# Minibinder interface with a bacterial DUF2004 protein

The target is a bacterial DUF2004 domain-containing protein.

Target sequence: MNYLLNKEDFILYESKYVSTYEFDDENINVTIYKDDFTQEEIDFINKLINLYEKNLPKIALACVNSDTFKYCFPEETVESIIPKLGKPIFRRMRNTTLLIYTEHTIDNDHILDIEFEGLYEDIFDVGIDG

Starting binder: LSPEMARTLRDLRAERAAILGNPDTEQVVEQLDALMAKIRGLIKENKDDSPSVMGLQAVYRQVRGSFPAAPDQLHIERKARS

Folding the sequences together gives this model.
Amino acid sequence: MNYLLNKEDFILYESKYVSTYEFDDENINVTIYKDDFTQEEIDFINKLINLYEKNLPKIALACVNSDTFKYCFPEETVESIIPKLGKPIFRRMRNTTLLIYTEHTIDNDHILDIEFEGLYEDIFDVGIDG
Amino acid sequence: LSPEMARTLRDLRAERAAILGNPDTEQVVEQLDALMAKIRGLIKENKDDSPSVMGLQAVYRQVRGSFPAAPDQLHIERKARS
């Protein structure tokens, strides 16, 4: 099923336009910065959402190859982390996407975030935040 | 960590602090975004030097954390039907 968010699906909250879409019976949050709220940005977000499942192995590979995972979770593999990620949150920065996992089961008490350019093309940061 | 990279990391943190002192909120967002792009470029340039990449990533996250934040809970309102 293709997901399609429109401008009218977003509400302005403080400095960001916020929306959700339903994925596997869960609501997934999407955020676009106020000054970047254009049809082009919405079209890009829709592409990210619809390409997410296909790119899960790439996201997982970036995690296991990261310095963060080599230090903190050296025994995790692509296959072991995919079922542990849980639902994503998409936050558009001005020129990048921040993919946030607040409900992952890789460890307790940390948020996992991944940041990339393009459509999952250049994943340049994998971090945990506690 | 080389002395050159340590100086670079210090200068990047100082640049962040200077940006946050600017009262023009629209300029702050634009300048923080530009600083993040600069750091991403440095990460690419130093990809084979793990200590440098780790330091650059740490500063990058500090800069990213300086963007105006939404509340911890995102919410959705139904569209008005009037």

All structures and outcomes here are computed predictions, and none has been tested by experiment.

## Helix 3 beside target D67 and E115

Trial 1 makes the swap V53R in helix 3 of the starting binder. The predicted consequence is stronger binding. Valine only grazes target D67, whereas the longer, positively charged arginine forms a salt bridge with it. The binder shifts, and its R64 loses a salt bridge to target D125, but the new charge pair seems to outweigh that loss. The V53R design becomes the parent, meaning the best design so far and the base for further swaps.

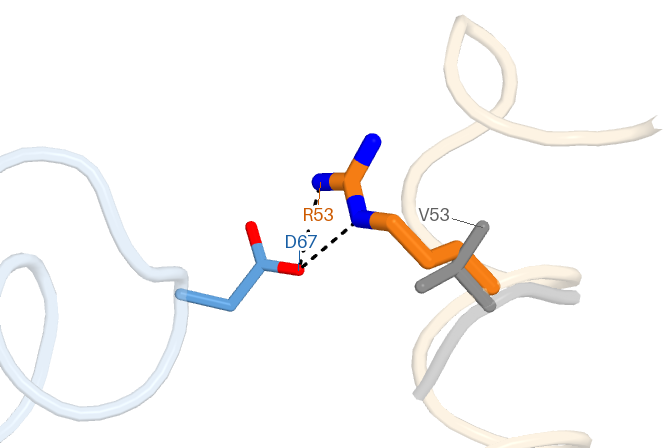
V53R beside target D67, with the old side chain in gray, the new one in orange and the target in blue. Each close-up shows one of several predicted models, with close polar atoms joined by dashes; only those that persist from model to model count as bonds in the text.

Trial 2 is Y60N, further along helix 3. Should it be adopted, the target is expected to be held far more weakly. The parent's Y60 hydrogen-bonds to target E115 and lies against both E115 and F124. With asparagine, the binder cannot be placed reliably. Asparagine can form hydrogen bonds, but it probably lacks the reach and broad ring surface this site needs. Y60 stays.

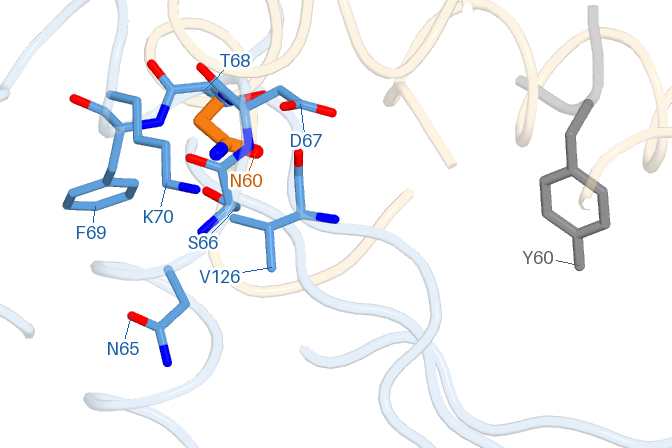
Y60N, with the variant laid onto the parent's pose and target N65, S66, D67, T68, F69, K70 and V126 drawn.

## The C-terminal stretch of helix 3

Trial 3 tests Q73L, and the predicted binding verdict is neutral. The binder's glutamine has no stable partner on the target, while leucine rests against target T31 in a shifted pose. A nonpolar side chain can suit threonine's methyl group, yet the added contact brings no clear benefit. The parent keeps Q73.

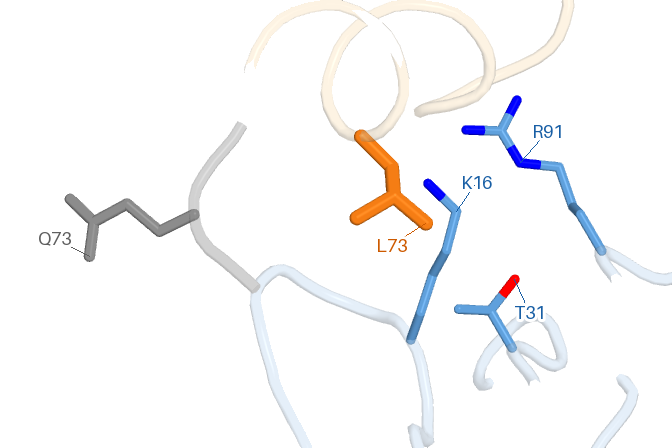
Q73L near target K16, T31 and R91, with the old binder laid onto the new pose.

Trial 4 introduces R78Q, with the computed consequence that binding is preserved. Binder R78 hydrogen-bonds to target Y3. After the swap the pose moves, and glutamine only brushes target N27, I28 and N29. Giving up both the bond and the charge costs little, which suggests that neither is central in this parent. The swap is not carried forward.

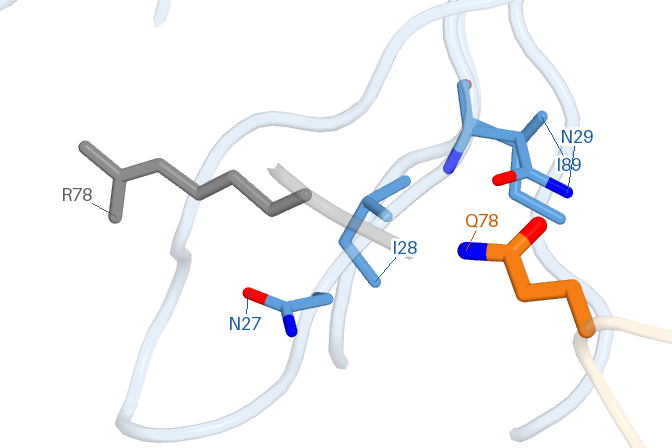
R78Q near target N27, I28, N29 and I89, with the old binder laid onto the new pose.

## Facing target E115, F124 and the M93–T96 loop

Trial 5 is Y60F in helix 3. With this swap in place, the binder is predicted to hold the target far more weakly. Phenylalanine retains the ring that lies against target E115 and F124 but lacks the hydroxyl that bonds to E115, and no dependable pose emerges. Together with Y60N, this suggests that the site needs both a ring and a polar group at its tip. The parent is unchanged.

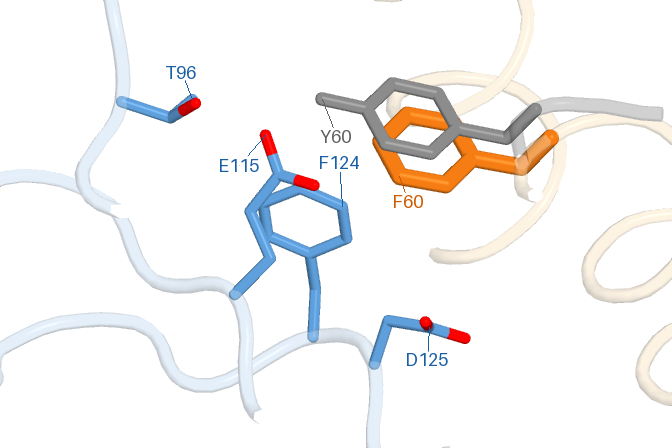
Y60F with target T96, E115, F124 and D125.

Trial 6 looks at D33N in helix 2, where the modelled verdict on binding is favorable. Binder D33 sits against target R94 and hydrogen-bonds to target N95. Asparagine keeps only the R94 contact, and binder F67 also comes away from target Y33, so the contacts do not explain the gain. One possibility is that shedding a negative charge helps against a largely acidic target surface, even though the immediate neighbor is an arginine. D33N joins V53R in the parent.

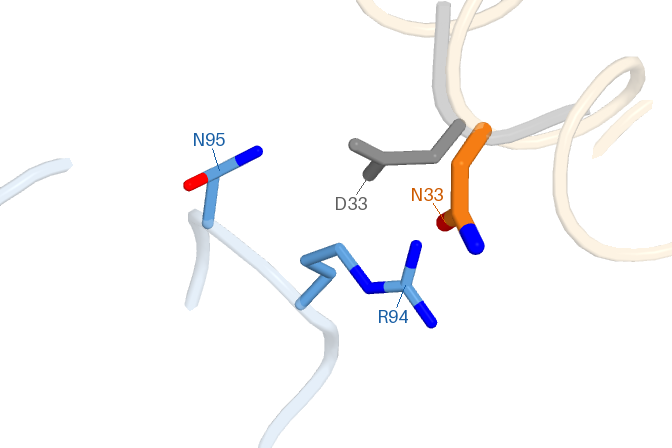
D33N with target R94 and N95.

Trial 7 makes F67Y in helix 3. The predicted consequence is much weaker binding. Binder F67 leans on target M93, a good match of aromatic ring and nonpolar side chain. Tyrosine finds no lasting contact, and the pose shifts. Its hydroxyl may be hard to accommodate here without a hydrogen-bond partner. The same group that appears essential at binder position 60 thus seems unwelcome at 67, and F67 is retained.

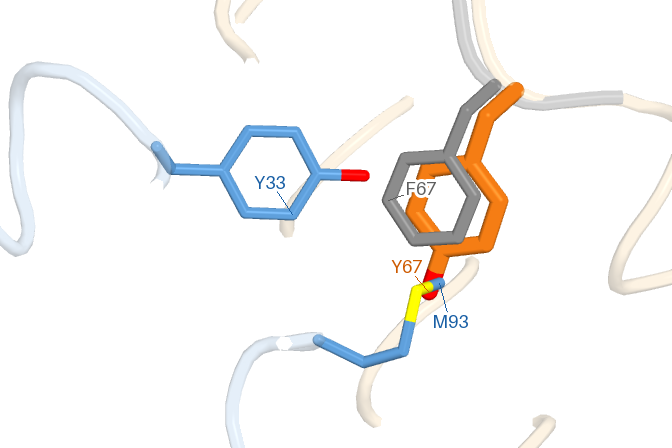
F67Y with target Y33 and M93.

## Along the target-facing side of helix 3

Trial 8 is R53A. Should the binder take this swap, its modelled hold on the target is weaker. The salt bridge to target D67 disappears, alanine makes no consistent contact in its place, and the pose moves. Arginine has now outperformed both valine and alanine, which supports the idea that a long, positive side chain reaching D67 is what helps. R53 remains.

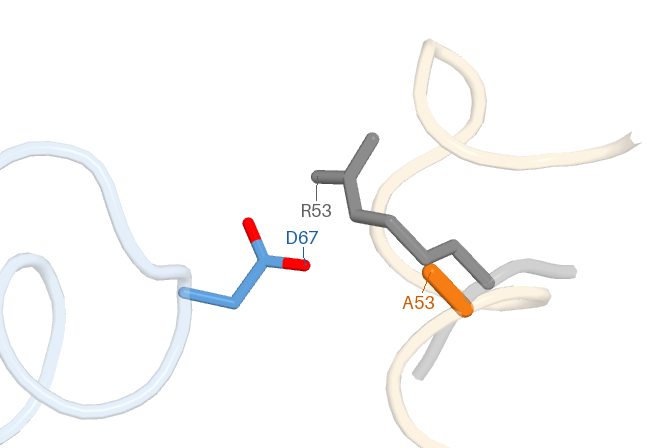
R53A with target D67.

Trial 9 tests A70K, for which the computed verdict is neutral. The binder's alanine lightly touches target K16, and in the shifted pose lysine is just as marginal against target Y33. Binder R64 regains its salt bridge to target D125, without a net benefit. The lysine itself finds no acidic partner, so extra positive charge alone does not appear to be enough. The parent keeps A70.

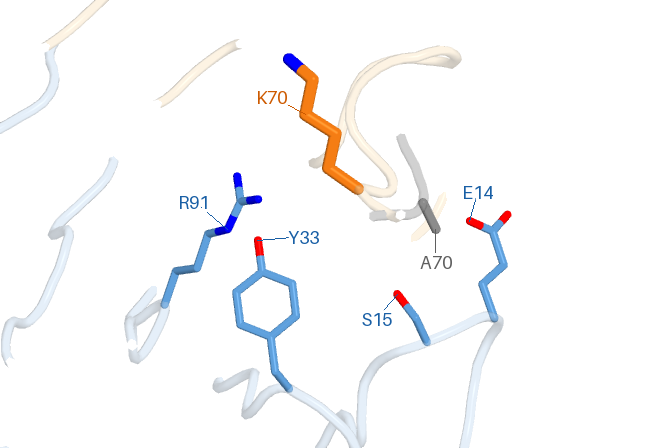
A70K with target E14, S15, Y33 and R91.

Trial 10 introduces R64Y, and the consequence is a large drop in predicted binding. In the parent, R64 lies along target L98 and forms salt bridges with target D113 and E115. The tyrosine variant has no trustworthy placement on the target. Arginine offers a flexible hydrocarbon stem for the leucine and a charged tip for the acids, a combination that a rigid, neutral ring probably cannot replace. R64 stays.

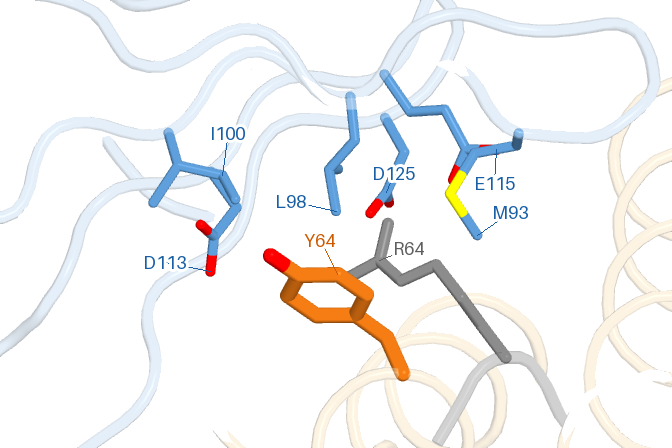
R64Y with target M93, L98, I100, D113, E115 and D125.

Trial 11 is Y60M. If it is adopted, the predicted grip on the target is far weaker. Methionine has neither the hydroxyl that bonds to target E115 nor the flat ring that meets target F124, and the binder's position again becomes uncertain. Small polar, aromatic and flexible nonpolar replacements all fare badly, consistent with tyrosine doing two jobs at once. The parent retains Y60.

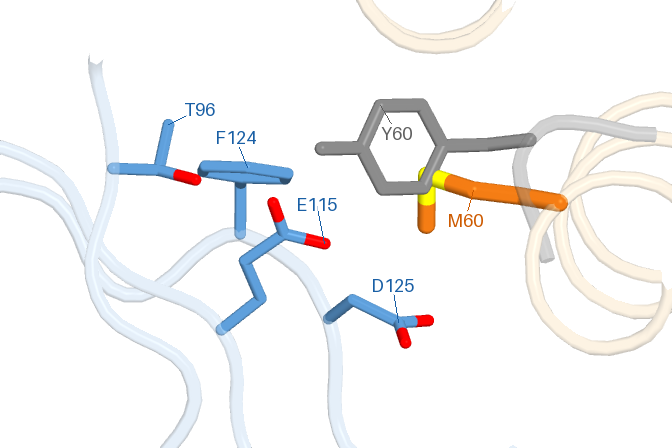
Y60M with target T96, E115, F124 and D125.

## Helix 3 against the target's N-terminal region

Trial 12 looks at R81M, near the binder's C terminus, and the predicted verdict is neutral. Arginine has no settled contact, while methionine lies against target T20. As the pose shifts, binder I76 loses its packing against target V18. One contact may simply be traded for another, and the swap is set aside.

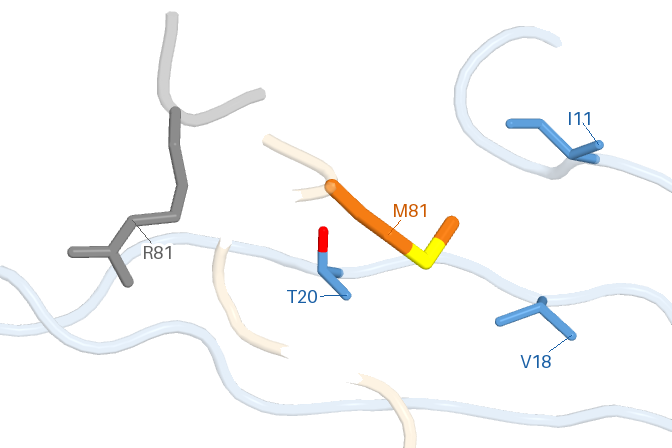
R81M near target I11, V18 and T20, with the old binder laid onto the new pose.

Trial 13 makes P71V. Its computed consequence is stronger binding. Proline only skims target E14, whereas valine settles against the ring of target Y33 in a new pose. Helix 2 gains contacts too: binder N33 hydrogen-bonds to target N95, binder R40 packs against target E117, and binder I43 meets target F124. In exchange, binder F67 leaves target M93 and binder I76 leaves target V18.

Valine offers a compact nonpolar surface, and replacing proline also restores a backbone NH and relaxes a constraint on the helix. Either effect could underlie the gain. The parent now carries V53R, D33N and P71V.

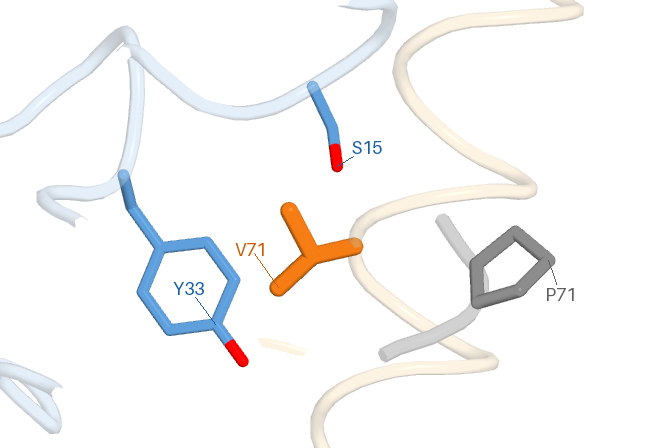
P71V near target S15 and Y33, with the old binder laid onto the new pose.

Trial 14 is H75Y. Should it be adopted, the target is expected to be held about as tightly. Binder H75 rests on target E14 and S15 and hydrogen-bonds to the E14 backbone. Tyrosine keeps the packing without that bond, suggesting that either ring can cover this loop adequately. H75 stays in the parent.

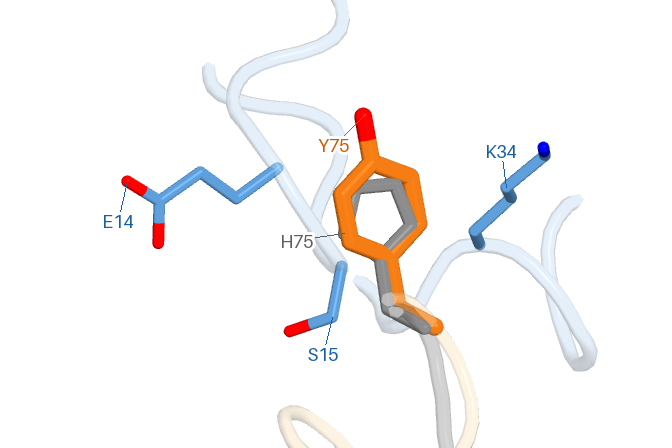
H75Y with target E14, S15 and K34.

Trial 15 tests V71F, and the modelled binding verdict is strongly unfavorable. Phenylalanine keeps valine's contact with target Y33 and extends to target D35. Binder F67 regains target M93, while binder I43 loses target F124. The bulky ring may be a poor neighbor for a charged aspartate, or it may disturb the seating of helix 2. Touching more of the target locally is no guarantee of improvement, and V71 is kept.

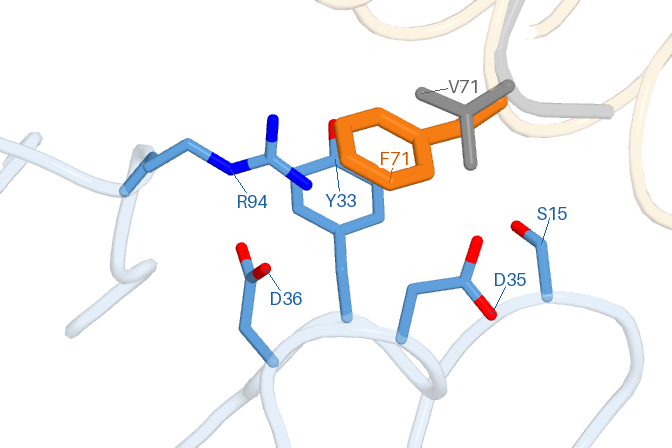
V71F with target S15, Y33, D35, D36 and R94.

## The N-terminal end of helix 3

Trial 16 introduces P51E, with the predicted consequence of essentially unchanged binding. Neither proline nor glutamate engages the target steadily from this position. The neighboring binder S50 loses its hydrogen bond to target D67 at little apparent cost, so that bond is probably secondary. The parent keeps P51.

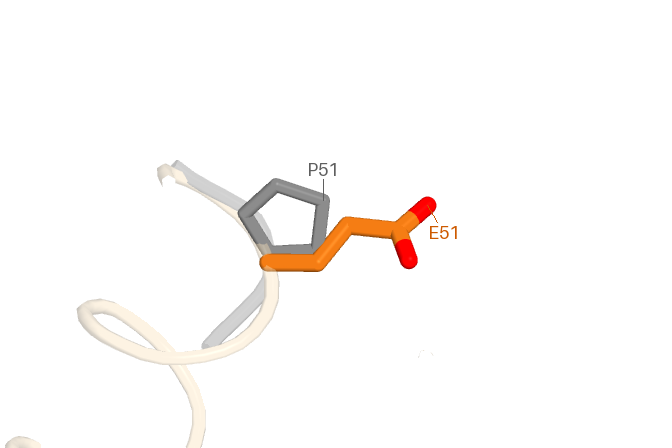
P51E, with no target residue close enough to be drawn.

## Beside the target's E14–S15 loop

Trial 17 is D72Y in helix 3. With this swap, the target is predicted to be held far more weakly. Binder D72 hydrogen-bonds to target S15, although it sits near the like charge of target E14. Tyrosine removes both the repulsion and the bond, and lies against target Y71 instead. Binder R40 and I43 lose their packing against target E117 and F124, respectively, and binder S50 loses its bond to target D67. These scattered losses appear to outweigh any relief of repulsion, so D72 stays.

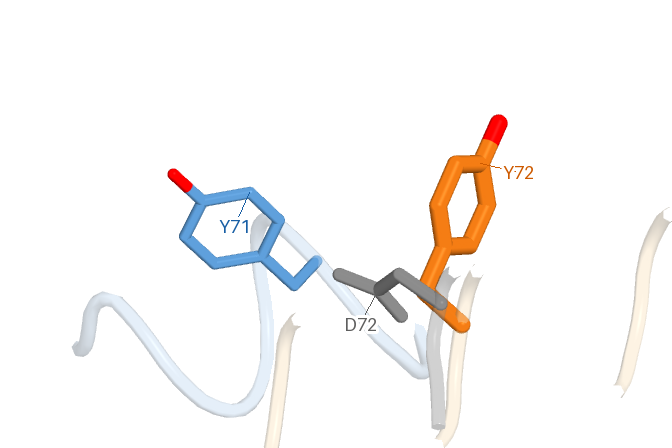
D72Y near target Y71, with the old binder laid onto the new pose.

## The whole interface

The best design overall combines V53R, D33N and P71V. It is predicted to bind far better than the starting binder, and its interface is modelled with confidence.

Final binder: LSPEMARTLRDLRAERAAILGNPDTEQVVEQLNALMAKIRGLIKENKDDSPSRMGLQAVYRQVRGSFPAAVDQLHIERKARS

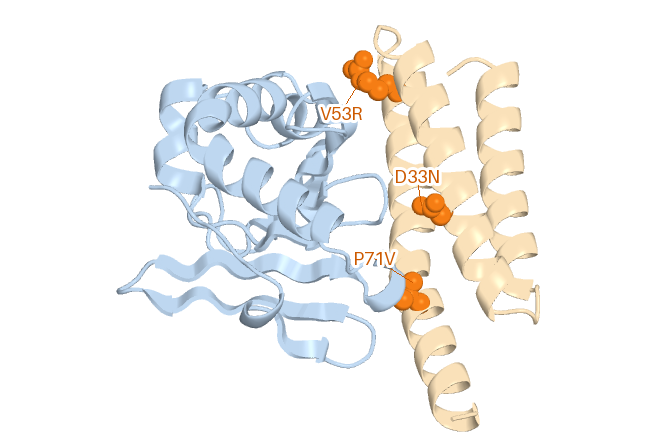
The final complex, with the target in pale blue, the binder in pale orange and the side chains that differ from the start as orange spheres.

The predictions favor a binder that meets the target's acidic residues with well-placed partners on helix 3. Position 60 needs tyrosine, among the residues tried, to bond with target E115 and cover target F124. Arginine suits position 64, against target D113, E115 and D125, and position 53, against target D67. Binder R40, K44 and R61 add salt bridges to target E117, D122 and D125, respectively, though no swap tests them.

Near target Y33, the predictions favor phenylalanine at binder position 67 and a compact nonpolar residue such as valine at 71. They also prefer asparagine to aspartate at binder position 33, and aspartate to tyrosine at 72. The swaps tried at binder positions 51, 70, 73, 75, 78 and 81 make little difference.

For predicted binding, the changes to avoid in the binder are removing the ring or hydroxyl at 60, losing the arginine at 53 or 64, adding a hydroxyl at 67, and placing a large aromatic side chain at 71 or 72.